A minibinder for a cyclic nucleotide-binding domain protein

The binder covers a mostly helical surface on a cyclic nucleotide-binding domain-containing protein from Paracoccaceae, where leucines and phenylalanines lie among polar and charged residues. All structures and binding effects here are computed, not measured.

Target: MLLTDEVNLLSRVQLFSGIKGSKLKLLAFASDRVSFAPGQFMYRQGDTSDCAYVILSGVAEMMADTEDGPKTFEEKSTQDVVGEGAILSERPRQYSVRAKTPLETLRIQRSFFQQLLACCPHTMAQIVRALSDRDVKMADLVHVSH

Starting binder: SIDERLRRAIKELLRLLEELKDEGAKERIWRILFRIMDRAEEEGDDDDEEVLREIRRLIRRLRRILRRERRRRRRRR

The binder's first helix lies across target Leu3, Phe29, Ala30 and Phe112, and its second runs past target Ser22, Leu26 and Gln115. Substitutions always refer to the binder. Each design is made from and compared with the reference, the best so far, initially the starting binder.

What happens with p.Leu17Met, p.Glu27Tyr, p.Phe34Tyr and p.Asp38Ile?

Prediction: The design ranks far lower, with no reliable pose. In the reference, Phe34 rests against target Lys23, Leu26 and Cys119, and Asp38 hydrogen-bonds to target Ser22. Isoleucine's side chain cannot make that bond, one possible cost.

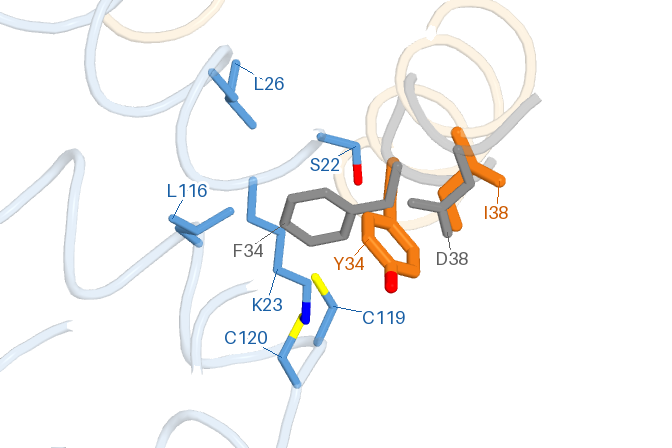
p.Phe34Tyr and p.Asp38Ile near target Ser22, Lys23 and Leu26, with old side chains gray, new ones orange and target residues blue. Each close-up shows one of several predicted models, with close polar atoms joined by dashes; the text goes by what most predictions agree on, which may be fewer bonds.

What about p.Leu6Met, p.Leu14Ile, p.Glu18Asn and p.Asp48Phe?

Prediction: Together they are expected to help, and this becomes the reference. The first three keep their target partners: Phe29 for Met6, Ala30 and Phe112 for Ile14, and Ser111 for Asn18. In the binder's loop, Asp48 only grazes target Lys25, whereas Phe48 settles against target Leu3 and Phe29. Covering these hydrophobic residues plausibly contributes, though no substitution is tested alone.

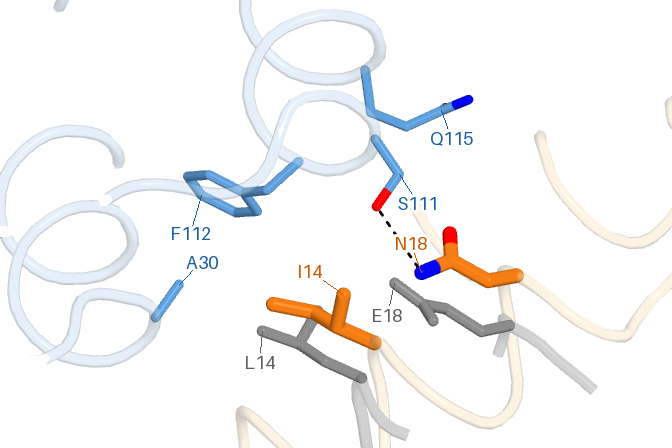
p.Leu14Ile and p.Glu18Asn beside target Ala30, Ser111 and Phe112.

How do p.Lys26Arg, p.Asp38Pro, p.Glu41Gln and p.Phe48Tyr fare?

Prediction: The design is predicted to bind more weakly. Pro38 touches target Ser22 without the former hydrogen bond, and proline may strain the helix. Gln41 trades a salt bridge with target Lys25 for a backbone hydrogen bond, while Tyr48 scarcely reaches target Leu3 and Phe29.

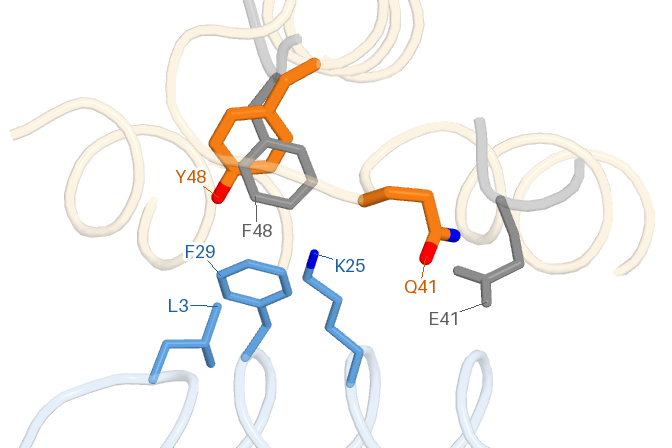
p.Glu41Gln and p.Phe48Tyr near target Leu3, Lys25 and Phe29, with the old binder laid onto the new pose.

What follows from p.Ile14Met, p.Phe34Tyr, p.Met37Gln and p.Asp38Gln?

Prediction: Predicted affinity decreases sharply, and the binder cannot be placed with confidence. The reference's Phe34 and Met37 both lie against target Leu26, so more polar replacements may suit that leucine poorly.

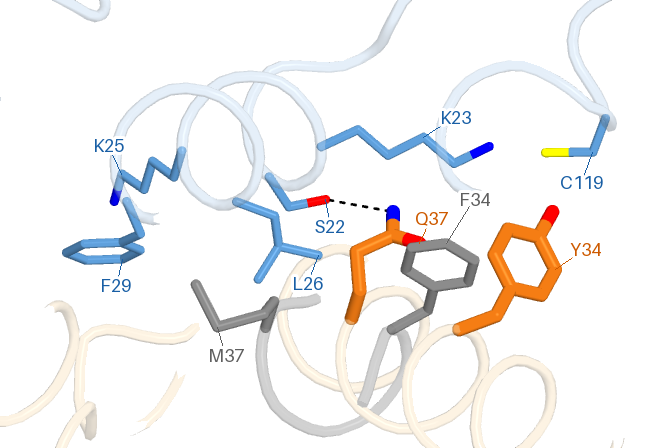
p.Met37Gln and p.Phe34Tyr near target Lys23, Leu26 and Phe29.

Where do p.Asp3Glu, p.Ile10Val, p.Lys26Val and p.Asp45Gly lead?

Prediction: This design ranks higher and becomes the reference. Glu3 still meets target Leu3, and the smaller Val10 retains target Leu26, Phe29 and Ala30. Binder position 26 loses a marginal contact with target Gln115. Unlike Asp45, which has no steady partner, Gly45 makes a backbone hydrogen bond to target Lys25. Glycine's flexibility may let the loop approach.

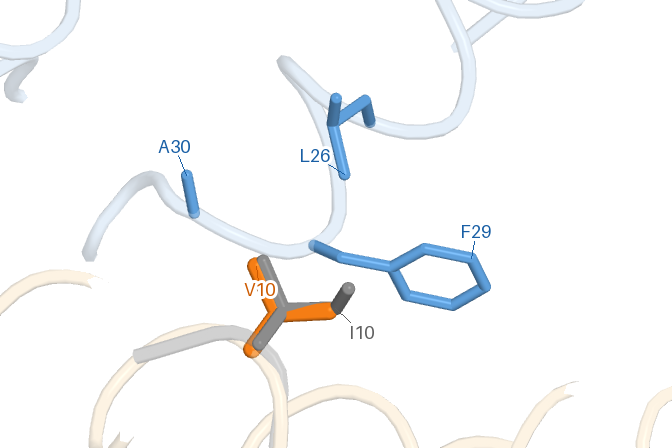
p.Ile10Val beside target Leu26, Phe29 and Ala30.

What comes of p.Glu3Met, p.Ile14Trp, p.Trp30Glu and p.Leu33Trp?

Prediction: They are expected to hurt greatly, leaving the pose uncertain. Tryptophan may be too bulky where Ile14 meets target Ala30 and Phe112, or where Leu33 meets target Leu26. Glu30 also puts a charge in place of the ring covering target Phe112 and Gln115.

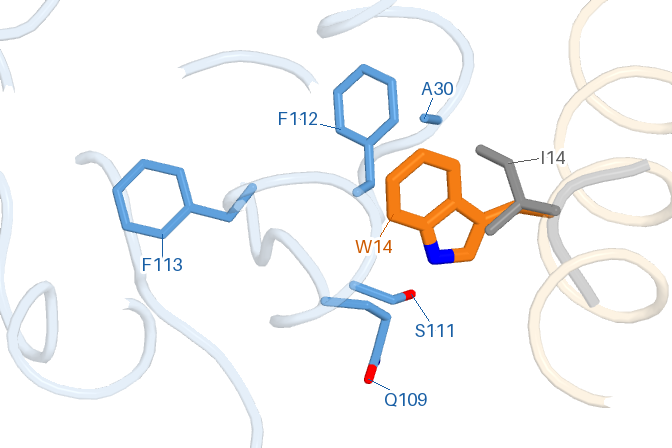
p.Ile14Trp near target Ala30 and Phe112, with the variant laid onto the earlier pose.

What do p.Glu19Gln and p.Val51Ala do?

Prediction: The pair is predicted to be beneficial and joins the reference. Neither position, in the first and third helices respectively, steadily contacts the target before or after. Binder Met37 gains contact with target Phe29, but the contacts offer no direct explanation.

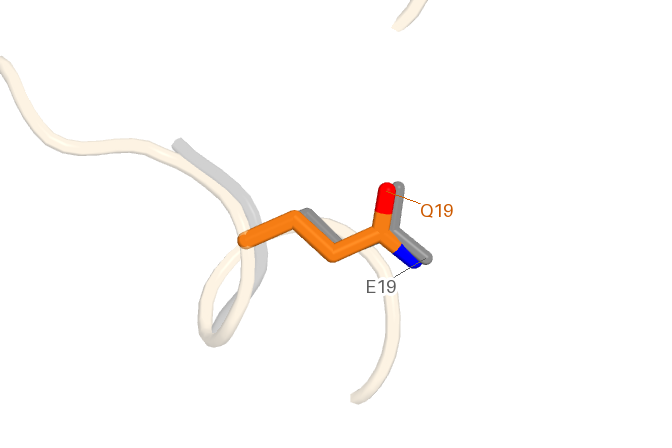
p.Glu19Gln, with no target residue close enough to draw.

And p.Arg63Glu with p.Arg74Ile?

Prediction: These are predicted to be neutral and are not kept. Both third-helix positions remain without steady target partners, although binder Ile14 loses contact with target Phe112.

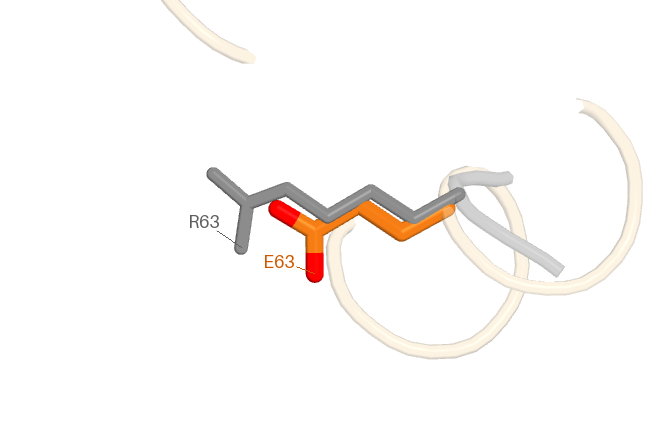
p.Arg63Glu, with no target residue near enough to show.

How does the binder respond to p.Asp38Tyr and p.Phe48Leu?

Prediction: Predicted affinity decreases. Tyr38 only brushes target Ser22, losing the hydrogen bond, and Leu48 keeps target Phe29 but not Leu3. Leucine may be too small to span both.

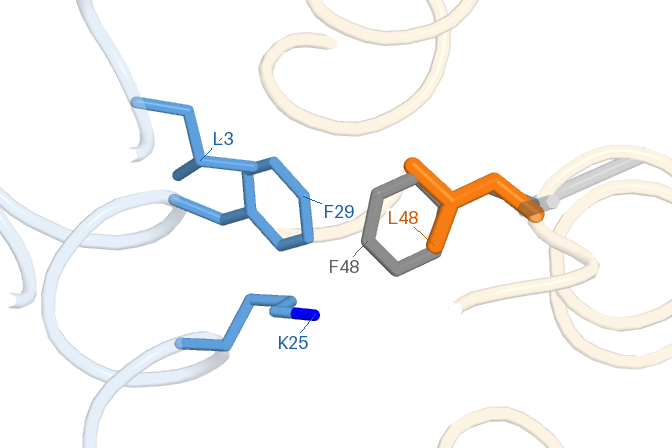
p.Phe48Leu near target Leu3, Lys25 and Phe29.

What about p.Met6Gln with p.Phe48Tyr?

Prediction: The design is predicted to bind much more weakly. Gln6 still touches target Phe29, but with a polar side chain. Tyr48 leaves target Leu3 and Phe29 to hydrogen-bond with target Lys25. The first helix loses contacts with target Ala30 and Phe112 while the second gains others, suggesting an unfavorable shift of the binder.

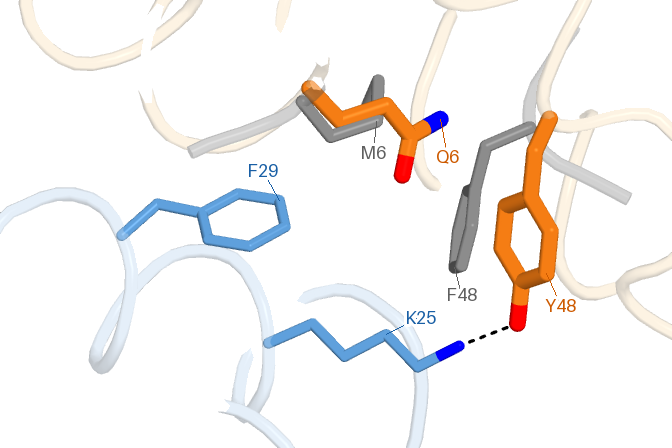
p.Phe48Tyr and p.Met6Gln near target Lys25 and Phe29, with the old binder laid onto the new pose.

What changes with p.Trp30Tyr and p.Met37Gly?

Prediction: The design ranks about the same, so the reference stays. Tyr30 preserves the contacts with target Phe112 and Gln115. Gly37 largely gives up methionine's contacts with target Leu26 and Phe29, but binder Phe34 now reaches target Phe112 and Gln115, which may compensate.

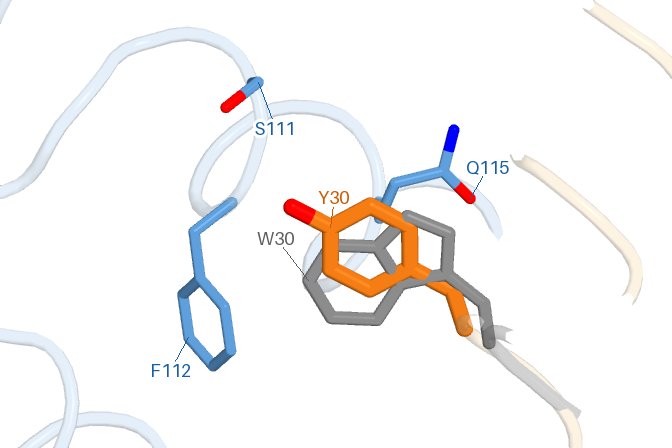
p.Trp30Tyr beside target Phe112 and Gln115.

How do p.Glu3Val, p.Lys11Met, p.Asn18Val and p.Glu41Gln compare?

Prediction: The set is predicted to be strongly deleterious, and no dependable pose emerges. In the reference, Lys11 and Glu41 form salt bridges with target Asp32 and Lys25 respectively, and Asn18 hydrogen-bonds to target Gln109 and Ser111. Removing those charges and the amide probably costs these links.

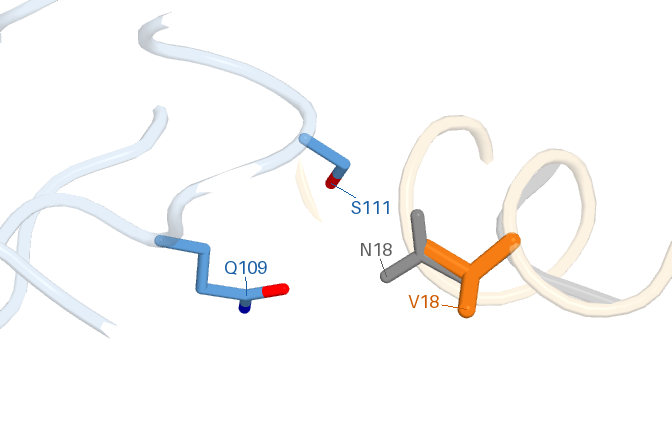
p.Asn18Val near target Gln109 and Ser111, with the variant laid onto the earlier pose.

Where do p.Lys11Ile, p.Ile14Ala, p.Val26Phe and p.Glu41Ala take the design?

Prediction: It ranks far lower, its placement unresolved. The same salt bridges become impossible, and Ala14 may be too short to reach target Phe112 as isoleucine does.

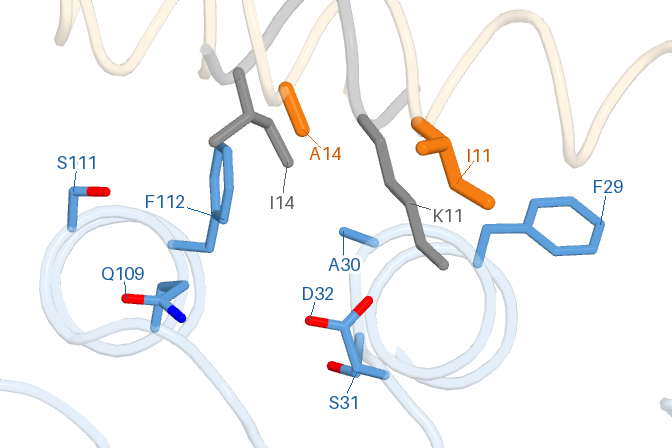
p.Lys11Ile and p.Ile14Ala near target Ala30, Asp32 and Phe112.

What is the effect of p.Arg7Leu, p.Ile14Leu, p.Met37Leu and p.Asp38Asn?

Prediction: Predicted affinity decreases steeply, without a trustworthy pose. The reference's Arg7 forms a salt bridge with target Glu6 and hydrogen-bonds to the backbone of target Ala28. Leucine's side chain can do neither. Leu14 seems a less likely cause, since the starting binder accommodates it.

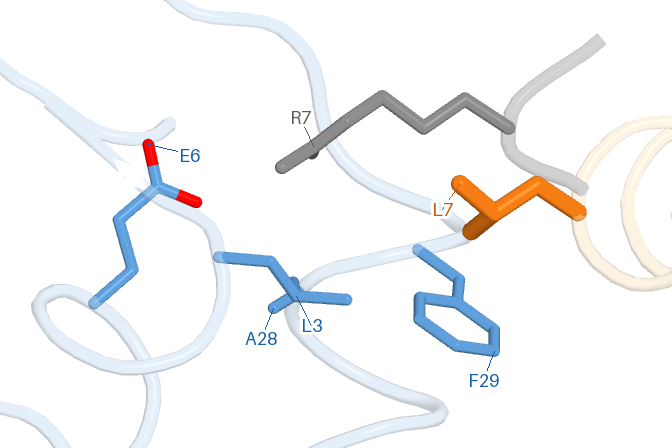
p.Arg7Leu near target Glu6, Ala28 and Phe29.

What happens with p.Glu3Lys, p.Met6Gln, p.Met37Arg and p.Glu41Asn?

Prediction: They are expected to hurt badly, and the binder's position is unclear. Arg37 brings a charge where methionine covers target Leu26 and Phe29. With Glu41's salt bridge gone, it may also repel target Lys25.

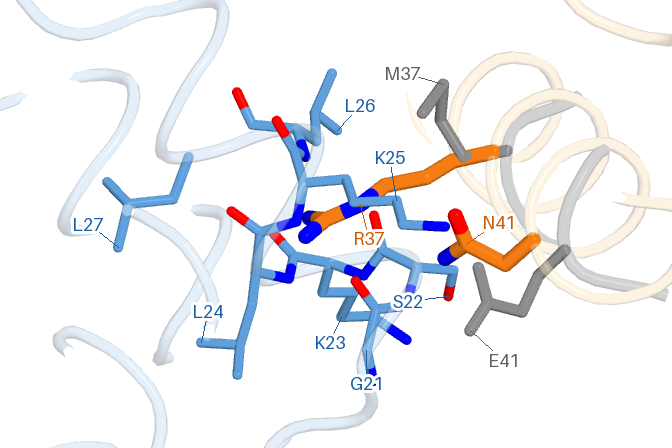
p.Met37Arg and p.Glu41Asn near target Ser22, Lys25 and Leu26, with the variant laid onto the earlier pose.

How do p.Glu3Tyr, p.Met6Phe, p.Trp30Leu and p.Met37Gln fare?

Prediction: This design is predicted to bind far more weakly and has no convincing pose. Leu30 removes the aromatic ring beside target Phe112, Gln37 is polar where target Leu26 and Phe29 are hydrophobic, and Phe6 may crowd target Phe29. Any of these could contribute.

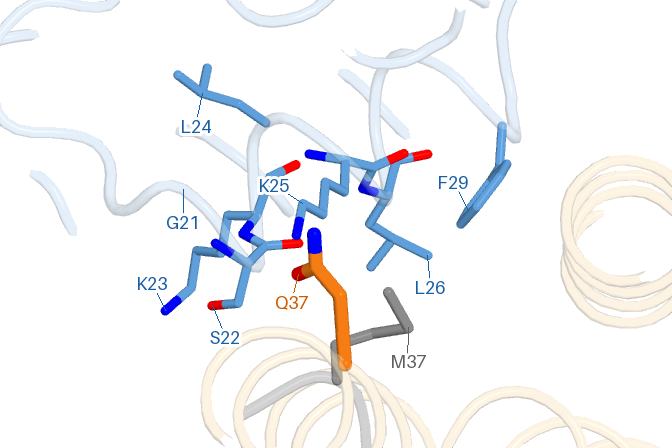
p.Met37Gln near target Leu26 and Phe29, with the variant laid onto the earlier pose.

The best design overall ranks far higher than the start and has a confidently predicted interface. It carries p.Asp3Glu, p.Leu6Met, p.Ile10Val, p.Leu14Ile, p.Glu18Asn, p.Glu19Gln, p.Lys26Val, p.Asp45Gly, p.Asp48Phe and p.Val51Ala.

Final binder: SIEERMRRAVKELIRLLNQLKDEGAVERIWRILFRIMDRAEEEGGDDFEEALREIRRLIRRLRRILRRERRRRRRRR

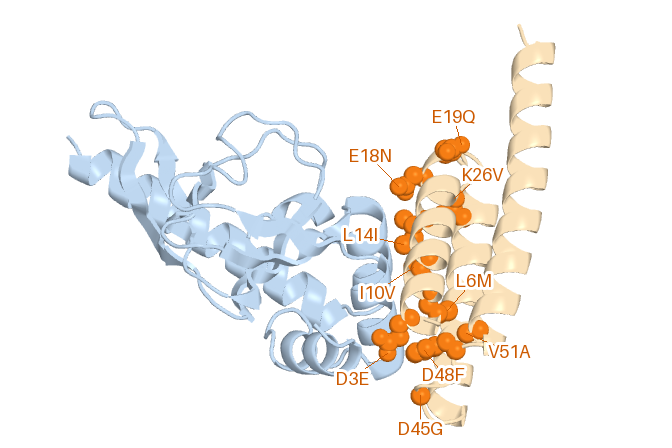
The final complex, with the target pale blue, the binder pale orange and side chains that differ from the start as orange spheres.

What, then, does this target want? The predictions favor hydrophobic cover for target Leu3, Leu26, Phe29 and Phe112. The binder supplies it through the moderately sized Met6, Val10 and Ile14, an aromatic ring at position 30, and Leu33, Phe34 and Met37. In the loop they favor Phe48, which spans target Leu3 and Phe29, alongside a flexible Gly45.

Around this patch, they favor complementary polar groups: binder Arg7, Lys11 and Glu41 opposite target Glu6, Asp32 and Lys25, with binder Asn18 and Asp38 hydrogen-bonding to target Ser111 and Ser22. Because substitutions come in groups, individual preferences remain inferences. The pattern argues against removing those polar links, placing tryptophan at binder position 14 or 33, using tyrosine at 34 or 48, or putting polar side chains at 6 or 37.